# Substitutions in a nanobody against a Pimelobacter SnoaL-like protein

The starting design was a 116-residue nanobody (VHH) that the modelling could not place reliably on its target, a SnoaL-like domain-containing protein from Pimelobacter. All structures and binding effects here were computed, and none was measured.

Target sequence (possibly one domain of the protein): MSHDLPPDLRALVDRLDDGLRAGDLAAVAALCDPDPSLTVHDVDGHLYRGARHWVRRPPLPAGRARLDDVAAEVTLHGPLALVTWSGAEVARATALVVRRPAGWRVVHLHHSSATPGPRPGNI

Starting nanobody: QVQLQESGGGLVQAGGSLRLSCAASGNTSSIDFMGWYRQAPGKEREFVAGIFGGSTDYADSVKGRFTISRDNAKNTVYLQMNSLKPEDTAVYYCAAVRFAPMRFYWGQGTQVTVSS

Predicted structure:
């Protein structure tokens, strides 16, 4: 986690990280920009436009992005922040966050569909 | 692919005005954010002004002096710069961001020089 982030952005990133790791779609959706500007590319391979479509979709047999022991990394571009969860070998997530008058909001979320199986020794 | 072309830079005396333009071409229907960044010699690129979803945002150093606007029919963003100061001297870059799939596009930059 970057030490130079604005405090309000750091708070959003922490809540987003918690929500993604918990699989709490409602908590994540609460951090997102209102419909229709939100887009989500989820582990099921589909692109969703608008939070209501994403959180109301029928249960799918797709797995969730795994965010093992990787930390969120943030690259700040003024009112845009790119948040990435990267590790050496594990499926990743990426979020684009935009500063709005009401605070920071997630406008795009991509969950990688590539989730490796258990490694030897990770039992 | 998206191409961005800046224009309107130049030399101006302090207190003067300039208007920058950034025309977008290519697959522009998917562009979600457009904005201006600047880089002075020896400094990091910094945000100046941006438009997203009808909302505008400005760096504190330019609020009240600079105005960003967009002509959607022309896929063009403008930066009206008033009350220019020598510290506004920089190369100004247009940026466009597509959110899904995420892609940042940058123009080649236009020089703004404000003499005291």
């Amino acid at each position: 986690m970057s030490h130079d982030l604005p405090p309000d952005l750091r708070a959003l990133v922490d809540r987003l990280d918690d929500g993604l790791r918990a699989g709490d779609l409602a908590a994540v959706a609460a951090l997102c920009d209102p419909d229709p500007s939100l887009t989500v590319h989820d582990v099921d391979g589909h692109l969703y436009r608008g939070a209501r479509h994403w959180v109301r979709r029928p249960p799918l047999p797709a797995g969730r992005a795994r965010l093992d022991d990787v930390a969120a990394e943030v690259t700040l571009h003024g009112p845009l922040a790119l948040v990435t969860w990267s590790g050496a070998e594990v499926a990743r997530a990426t979020a684009l966050v935009v500063r709005r008058p009401a605070g920071w909001r997630v406008v795009h979320l991509h969950h990688s569909s590539a989730t490796p199986g258990p490694r030897p020794g990770n039992i | 692919q998206v191409q961005l072309q800046e224009s309107g830079g130049g030399l101006v005396q302090a207190g003067g005005s300039l208007r920058l333009s950034c025309a977008a071409s290519g697959n522009t229907s998917s562009i979600d954010f457009m904005g201006w960044y600047r880089q002075a010699p020896g400094k990091e690129r910094e945000f100046v002004a941006g438009i997203f979803g009808g909302s505008t945002d400005y760096a504190d150093s330019v609020k009240g002096r600079f105005t960003i606007s967009r002509d959607n029919a022309k896929n063009t963003v403008y930066l009206q710069m008033n009350s220019l100061k020598p510290e506004d001297t920089a190369v100004y870059y247009c940026a466009a961001v597509r959110f899904a799939p995420m892609r940042f596009y940058w123009g080649q930059g236009t020089q703004v020089t404000v003499s005291s």

Numbering runs sequentially along each chain, without an antibody scheme. Each step was built on and compared with the best design so far, called the reference.

## Step 1: M102R

M102R was predicted to weaken binding. It put a positive charge in place of a flexible, hydrophobic side chain in the binder's CDR3. Neither version had a dependable pose, so contacts could not explain the loss, and Met102 stayed.

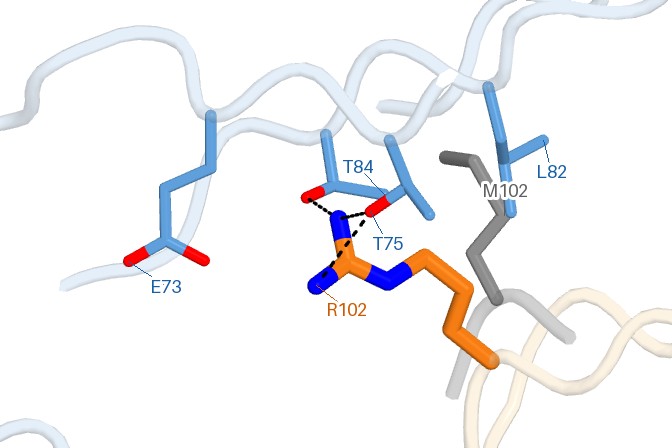
M102R near target Glu73, Thr75, Leu82 and Thr84, with the old binder overlaid on the new pose, the old side chain gray, the new one orange and target residues blue. In every panel, a dashed line is a polar contact in that particular model; some don't hold up in repeat predictions, and the text doesn't count them.

## Step 2: F99Y

The F99Y variant engaged the target less strongly than the reference in the model. Adding a hydroxyl to this CDR3 ring left the placement unresolved, and the substitution was dropped.

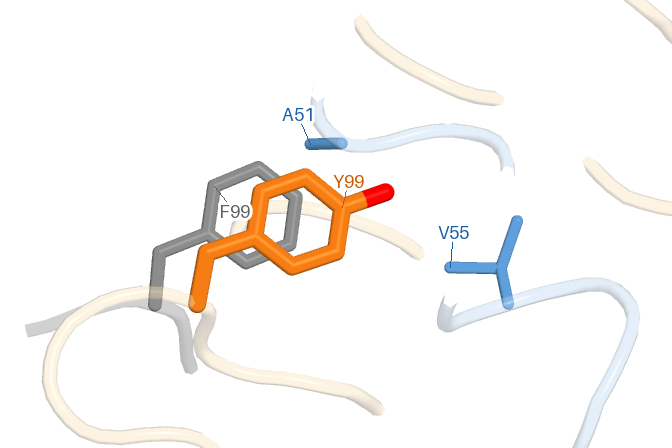
F99Y near target Ala51 and Val55, with the old binder overlaid on the new pose.

## Step 3: S55G, Y58V and A100L

Together, S55G, Y58V and A100L gave a predicted loss of affinity. They trimmed two CDR2 side chains and enlarged one in CDR3. With no trustworthy pose before or after, the cause was unclear, and none was kept.

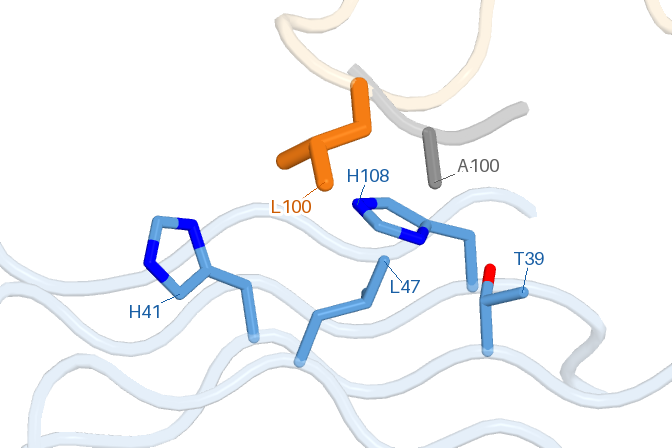
A100L with target Thr39, His41, Leu47 and His108.

## Step 4: F33Y

Calculations indicated that F33Y would weaken binding. The CDR1 ring became more polar, but the binder still lacked a reliable position from which to read a reason. Phe33 remained.

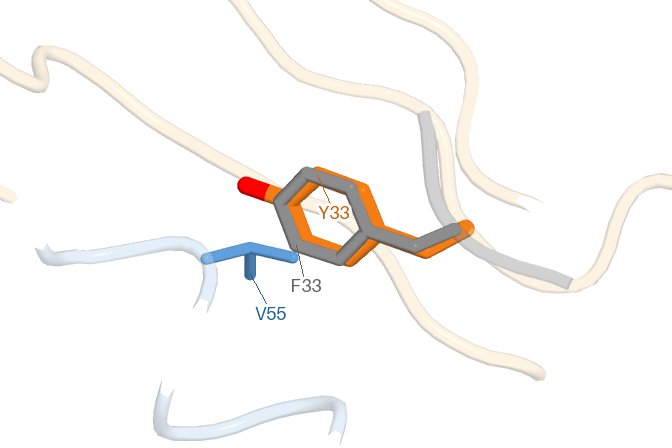
F33Y near target Val55, with the old binder overlaid on the new pose.

## Step 5: F52I

The F52I variant was predicted to bind more strongly than the reference, and it replaced the starting design. A credible pose now emerged, with Ile52 in CDR2 resting against Val98 on a target strand. A compact, branched side chain probably fitted this hydrophobic spot better than a ring.

Nearby, binder Phe33 lay against target Pro79 and Leu80, while binder Phe99 covered target Leu96, Val98 and Val107.

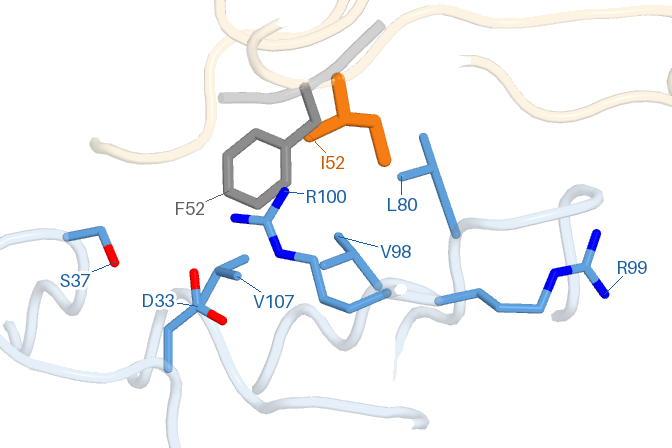
F52I with target residues including Leu80, Val98, Arg100 and Val107.

## Step 6: F33L, V97L and A100T

Combining F33L, V97L and A100T brought a large drop in predicted affinity. In the reference, binder Phe33 and Val97 both met target Leu80, and binder Ala100 sat against target Thr39 and His108. The variant had no reliable pose and was discarded. Reshaping these close contacts may have spoiled the fit, though no single substitution could be blamed.

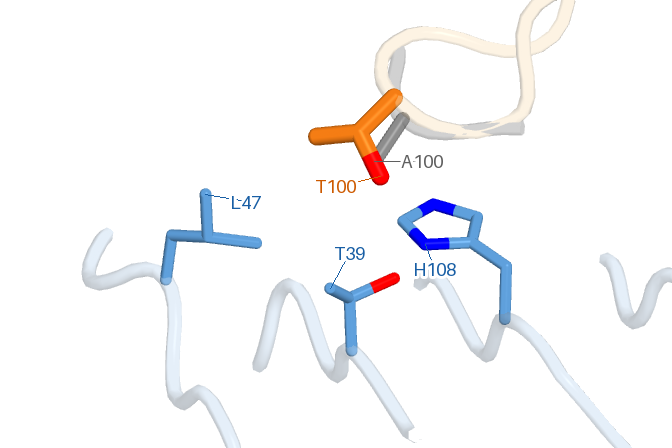
A100T near target Thr39, Leu47 and His108, with the variant overlaid on the earlier pose.

## Step 7: D32N

D32N was predicted to leave binding about unchanged. Neither aspartate nor asparagine at this CDR1 position made a lasting target contact, which may be why removing the charge mattered little. The reference stayed.

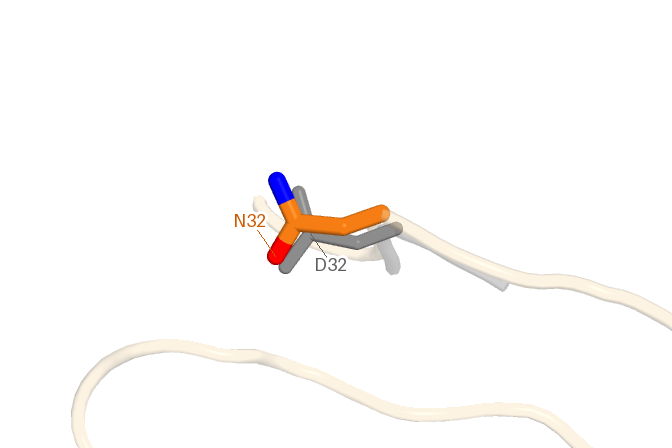
D32N, with no target residue close enough to draw.

## Step 8: I52Y

The modelled I52Y variant held the target less strongly than the reference. Ile52 had contacted target Val98, whereas tyrosine left the placement uncertain. Like the original phenylalanine, an aromatic ring seemed a poor fit here, so isoleucine was retained.

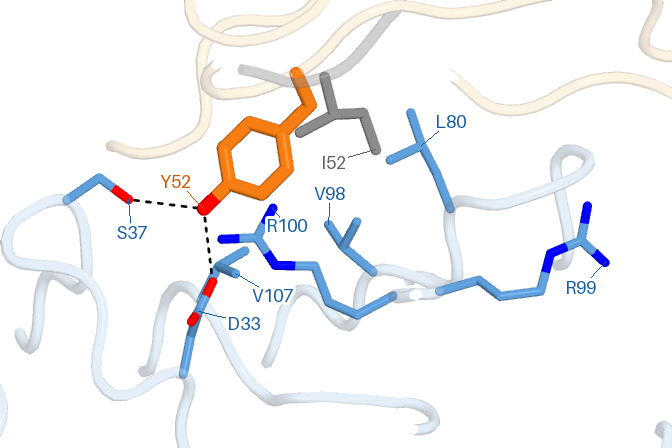
I52Y with target residues including Leu80, Val98, Arg100 and Val107.

## Step 9: F99Y

On the Ile52 background, F99Y gave roughly equal predicted affinity. The pose shifted, however, and the ring left target Leu96, Val98 and Val107 for target Leu47 and His108, perhaps because its hydroxyl suited the hydrophobic patch poorly.

Binder Val97 and Met102 gained contacts with target Leu96 and Ala95, respectively, while binder Phe33, Phe47 and Asp57 lost contacts with the target's Gly78–Pro79 loop. These changes may have cancelled out, and Phe99 was kept.

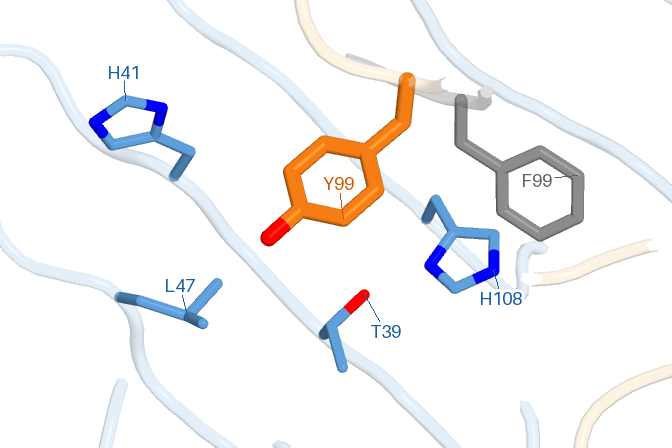
F99Y near target Thr39, His41, Leu47 and His108, with the old binder overlaid on the new pose.

## Step 10: I52K

I52K was predicted to weaken binding greatly. The isoleucine contact with target Val98 gave way to an unresolved pose. Lysine probably brought an unwelcome charge to a hydrophobic spot next to target Arg99 and Arg100, and it was not adopted.

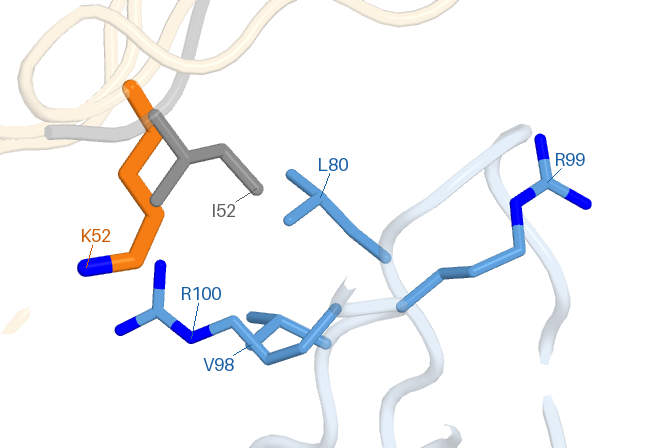
I52K near target Leu80, Val98, Arg99 and Arg100, with the variant overlaid on the earlier pose.

## Step 11: F33I, F99V and F104L

The variant carrying F33I, F99V and F104L was expected to bind less strongly than the reference. Binder Phe33 had covered target Pro79 and Leu80, Phe99 had filled the patch around target Val98, and Phe104 had grazed target His77 and Leu80. Without these rings the binder had no dependable placement, possibly because the smaller side chains covered too little surface. The set was dropped.

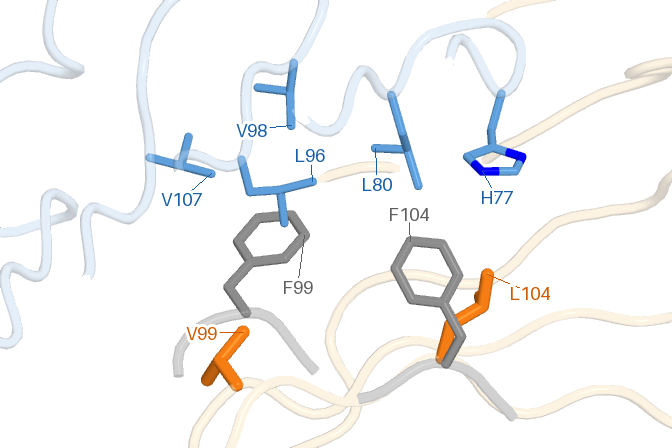
F99V and F104L near target His77, Leu80, Leu96, Val98 and Val107, with the variant overlaid on the earlier pose.

## Step 12: P101S

P101S produced a large gain in predicted affinity and became the reference. Neither proline nor serine at this CDR3 position held a steady target contact, but the neighbours rearranged. Binder Ala100 exchanged its packing against target Thr39 and His108 for a backbone hydrogen bond to His108. Binder Met102 gained target Ala95 and His108, while binder Asp57 lost target Pro79.

Proline restricts backbone geometry, so replacing it plausibly let the loop settle against the target's strands.

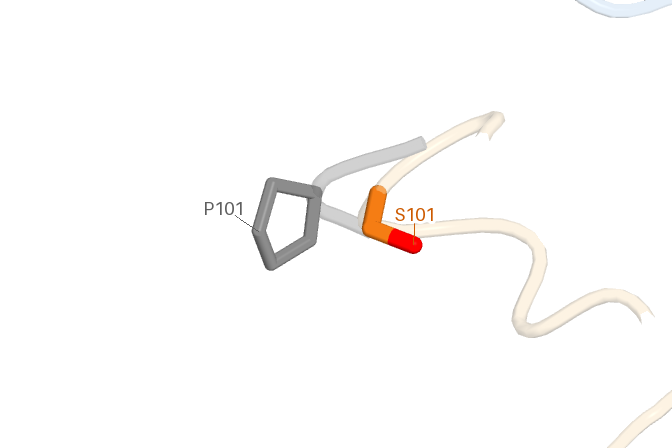
P101S, with no target residue close enough to draw.

## Step 13: S55T, F99Y and F104Y

S55T, F99Y and F104Y together were predicted to weaken binding sharply. Binder Ser55 had only brushed target Pro101, but Phe99 had occupied the hydrophobic patch and Phe104 had leaned on target His77 and Leu80. The variant could not be placed reliably and was set aside. Burying new hydroxyls may have been costly, although F99Y alone had been tolerated in step 9.

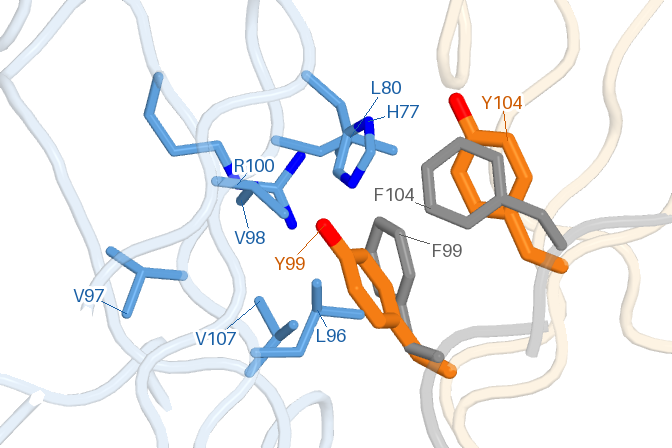
F99Y and F104Y near target His77, Leu80, Leu96, Val98 and Val107, with the variant overlaid on the earlier pose.

## Step 14: M102I

The M102I variant engaged the modelled target about as strongly as the reference. Isoleucine kept the methionine's contacts with target Leu82, Thr94, Leu96 and His108 but lost Ala95 and His110. The full reach of methionine appeared dispensable, though the reference did not change.

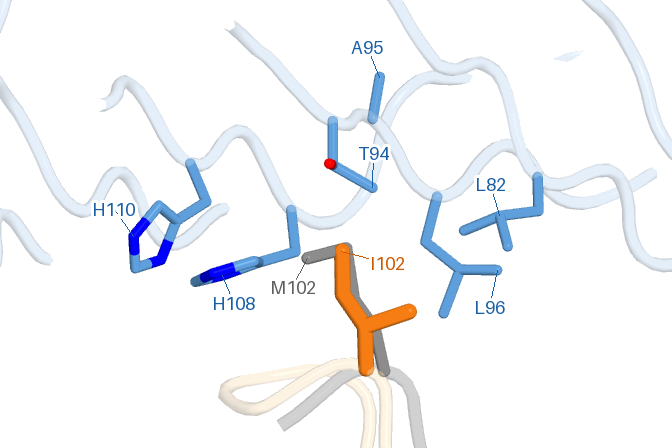
M102I with target Leu82, Thr94, Ala95, Leu96, His108 and His110.

## Step 15: F104I

F104I left predicted affinity roughly level. The smaller CDR3 side chain still met target His77 but no longer reached Leu80, suggesting that a ring was not essential here. Phe104 was carried forward.

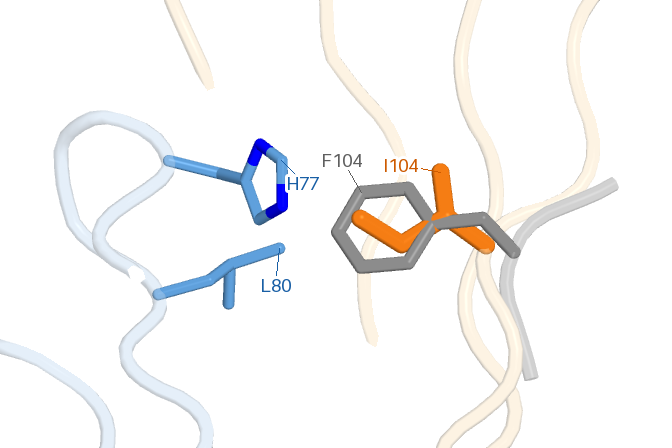
F104I with target His77 and Leu80.

## Step 16: F99T, M102L and F104M

The combination of F99T, M102L and F104M was computed to weaken binding severely. The pose shifted, and binder Thr99 touched target His108 instead of the hydrophobic patch. Binder Leu102 retained only target Thr94 and Ala95, while Met104 preserved the contacts with target His77 and Leu80.

Binder Ile52 gained target Leu96, but binder Phe33, Phe47 and Val97 lost target Pro79, Gly78 and Leu80, respectively. Losing the Phe99 ring was a plausible but unisolated cause, and the reference stood.

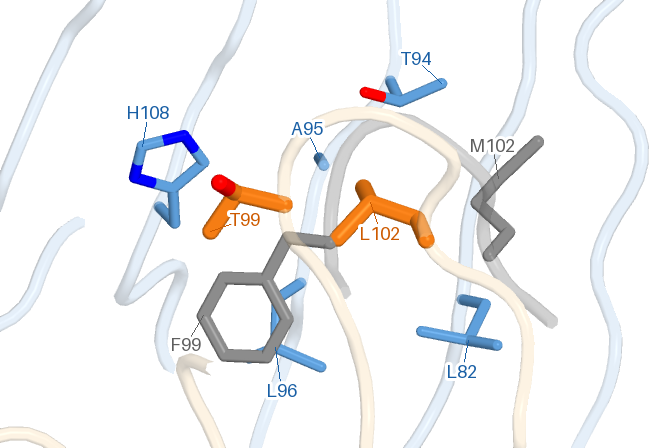
M102L and F99T near target Leu82, Thr94, Ala95, Leu96 and His108, with the old binder overlaid on the new pose.

## Step 17: D32N, S55D and M102A

With D32N, S55D and M102A, the binder was predicted to engage the target more strongly, and all three were kept. Binder Asp55 formed a salt bridge with target Arg100 and sat against target Pro101, which serine had only skimmed. Binder Asn32 reached target Leu38, where aspartate had made no steady contact. Binder Ala102 kept just target Leu96 and His108.

Binder Ile52 also gained target Arg100, and binder Phe99 added target Leu38 and a backbone hydrogen bond to His108. Charge pairing and closer seating of CDR3 could both have helped. D32N alone had been neutral on an earlier background, and the credit could not be divided.

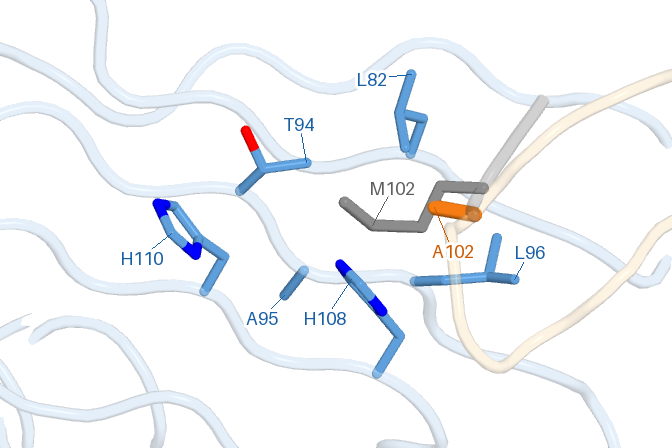
M102A with target Leu82, Thr94, Ala95, Leu96, His108 and His110.

## Step 18: N32V, I52Y and A100R

N32V, I52Y and A100R together lowered predicted affinity. The binder took a different pose, with position 32 moving from target Leu38 to His108. Binder Tyr52 kept target Val98 and added Leu80 and Val107, but lost Arg100. The binder's new Arg100 lacked alanine's backbone hydrogen bond to target His108 and only skimmed target Glu89, Val90, Ala91 and His110. The added bulk may have displaced the binder, and the variant was dropped.

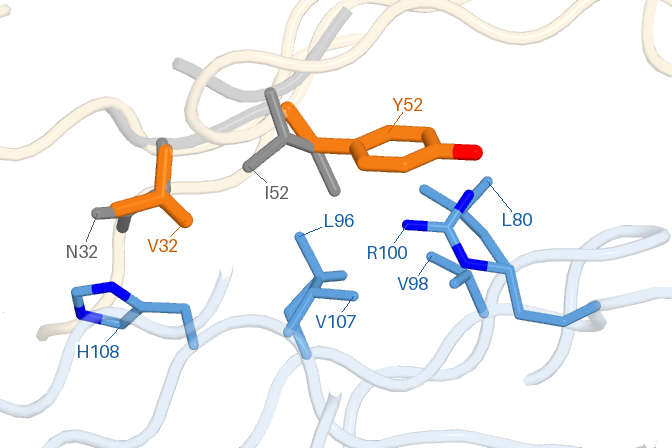
I52Y and N32V near target Leu80, Leu96, Val98, Arg100, Val107 and His108, with the old binder overlaid on the new pose.

## The final design and what the target favored

The best design came from step 17 and carried D32N, F52I, S55D, P101S and M102A. It had a confidently modelled interface and far better predicted binding than the start.

Final nanobody: QVQLQESGGGLVQAGGSLRLSCAASGNTSSINFMGWYRQAPGKEREFVAGIIGGDTDYADSVKGRFTISRDNAKNTVYLQMNSLKPEDTAVYYCAAVRFASARFYWGQGTQVTVSS

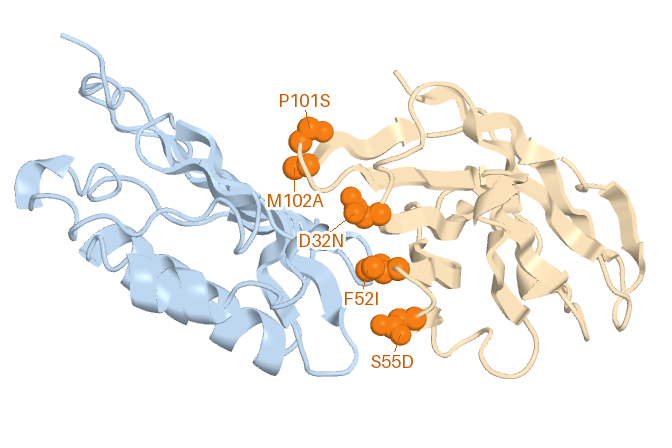
The final complex, with the target pale blue, the binder pale orange and side chains that differ from the start as orange spheres.

The predictions favored hydrophobic coverage of the target's strands. Binder Phe99 covered target Leu96, Val98 and Val107 along with the helical Leu38, and compact Ile52 adjoined Val98. Binder Phe33, Val97 and Phe104 surrounded target Leu80. From the framework, Phe47 met target Gly78 and Pro79, and Tyr37 hydrogen-bonded to the backbone of target His77.

Around that core, the favored design paired binder Asp55 and Asp57 with target Arg100 and Arg99, respectively. In CDR3, serine at 101 was preferred to proline, and the backbone at 99 and 100 hydrogen-bonded to target His108. Position 102 accommodated methionine, isoleucine or alanine, and 104 tolerated isoleucine.

The predictions argued most clearly against lysine or an aromatic ring at binder position 52, and against proline at 101. Shrinking Phe33 or Phe99, or enlarging Ala100, also looked unfavorable, although that evidence came only from combined substitutions.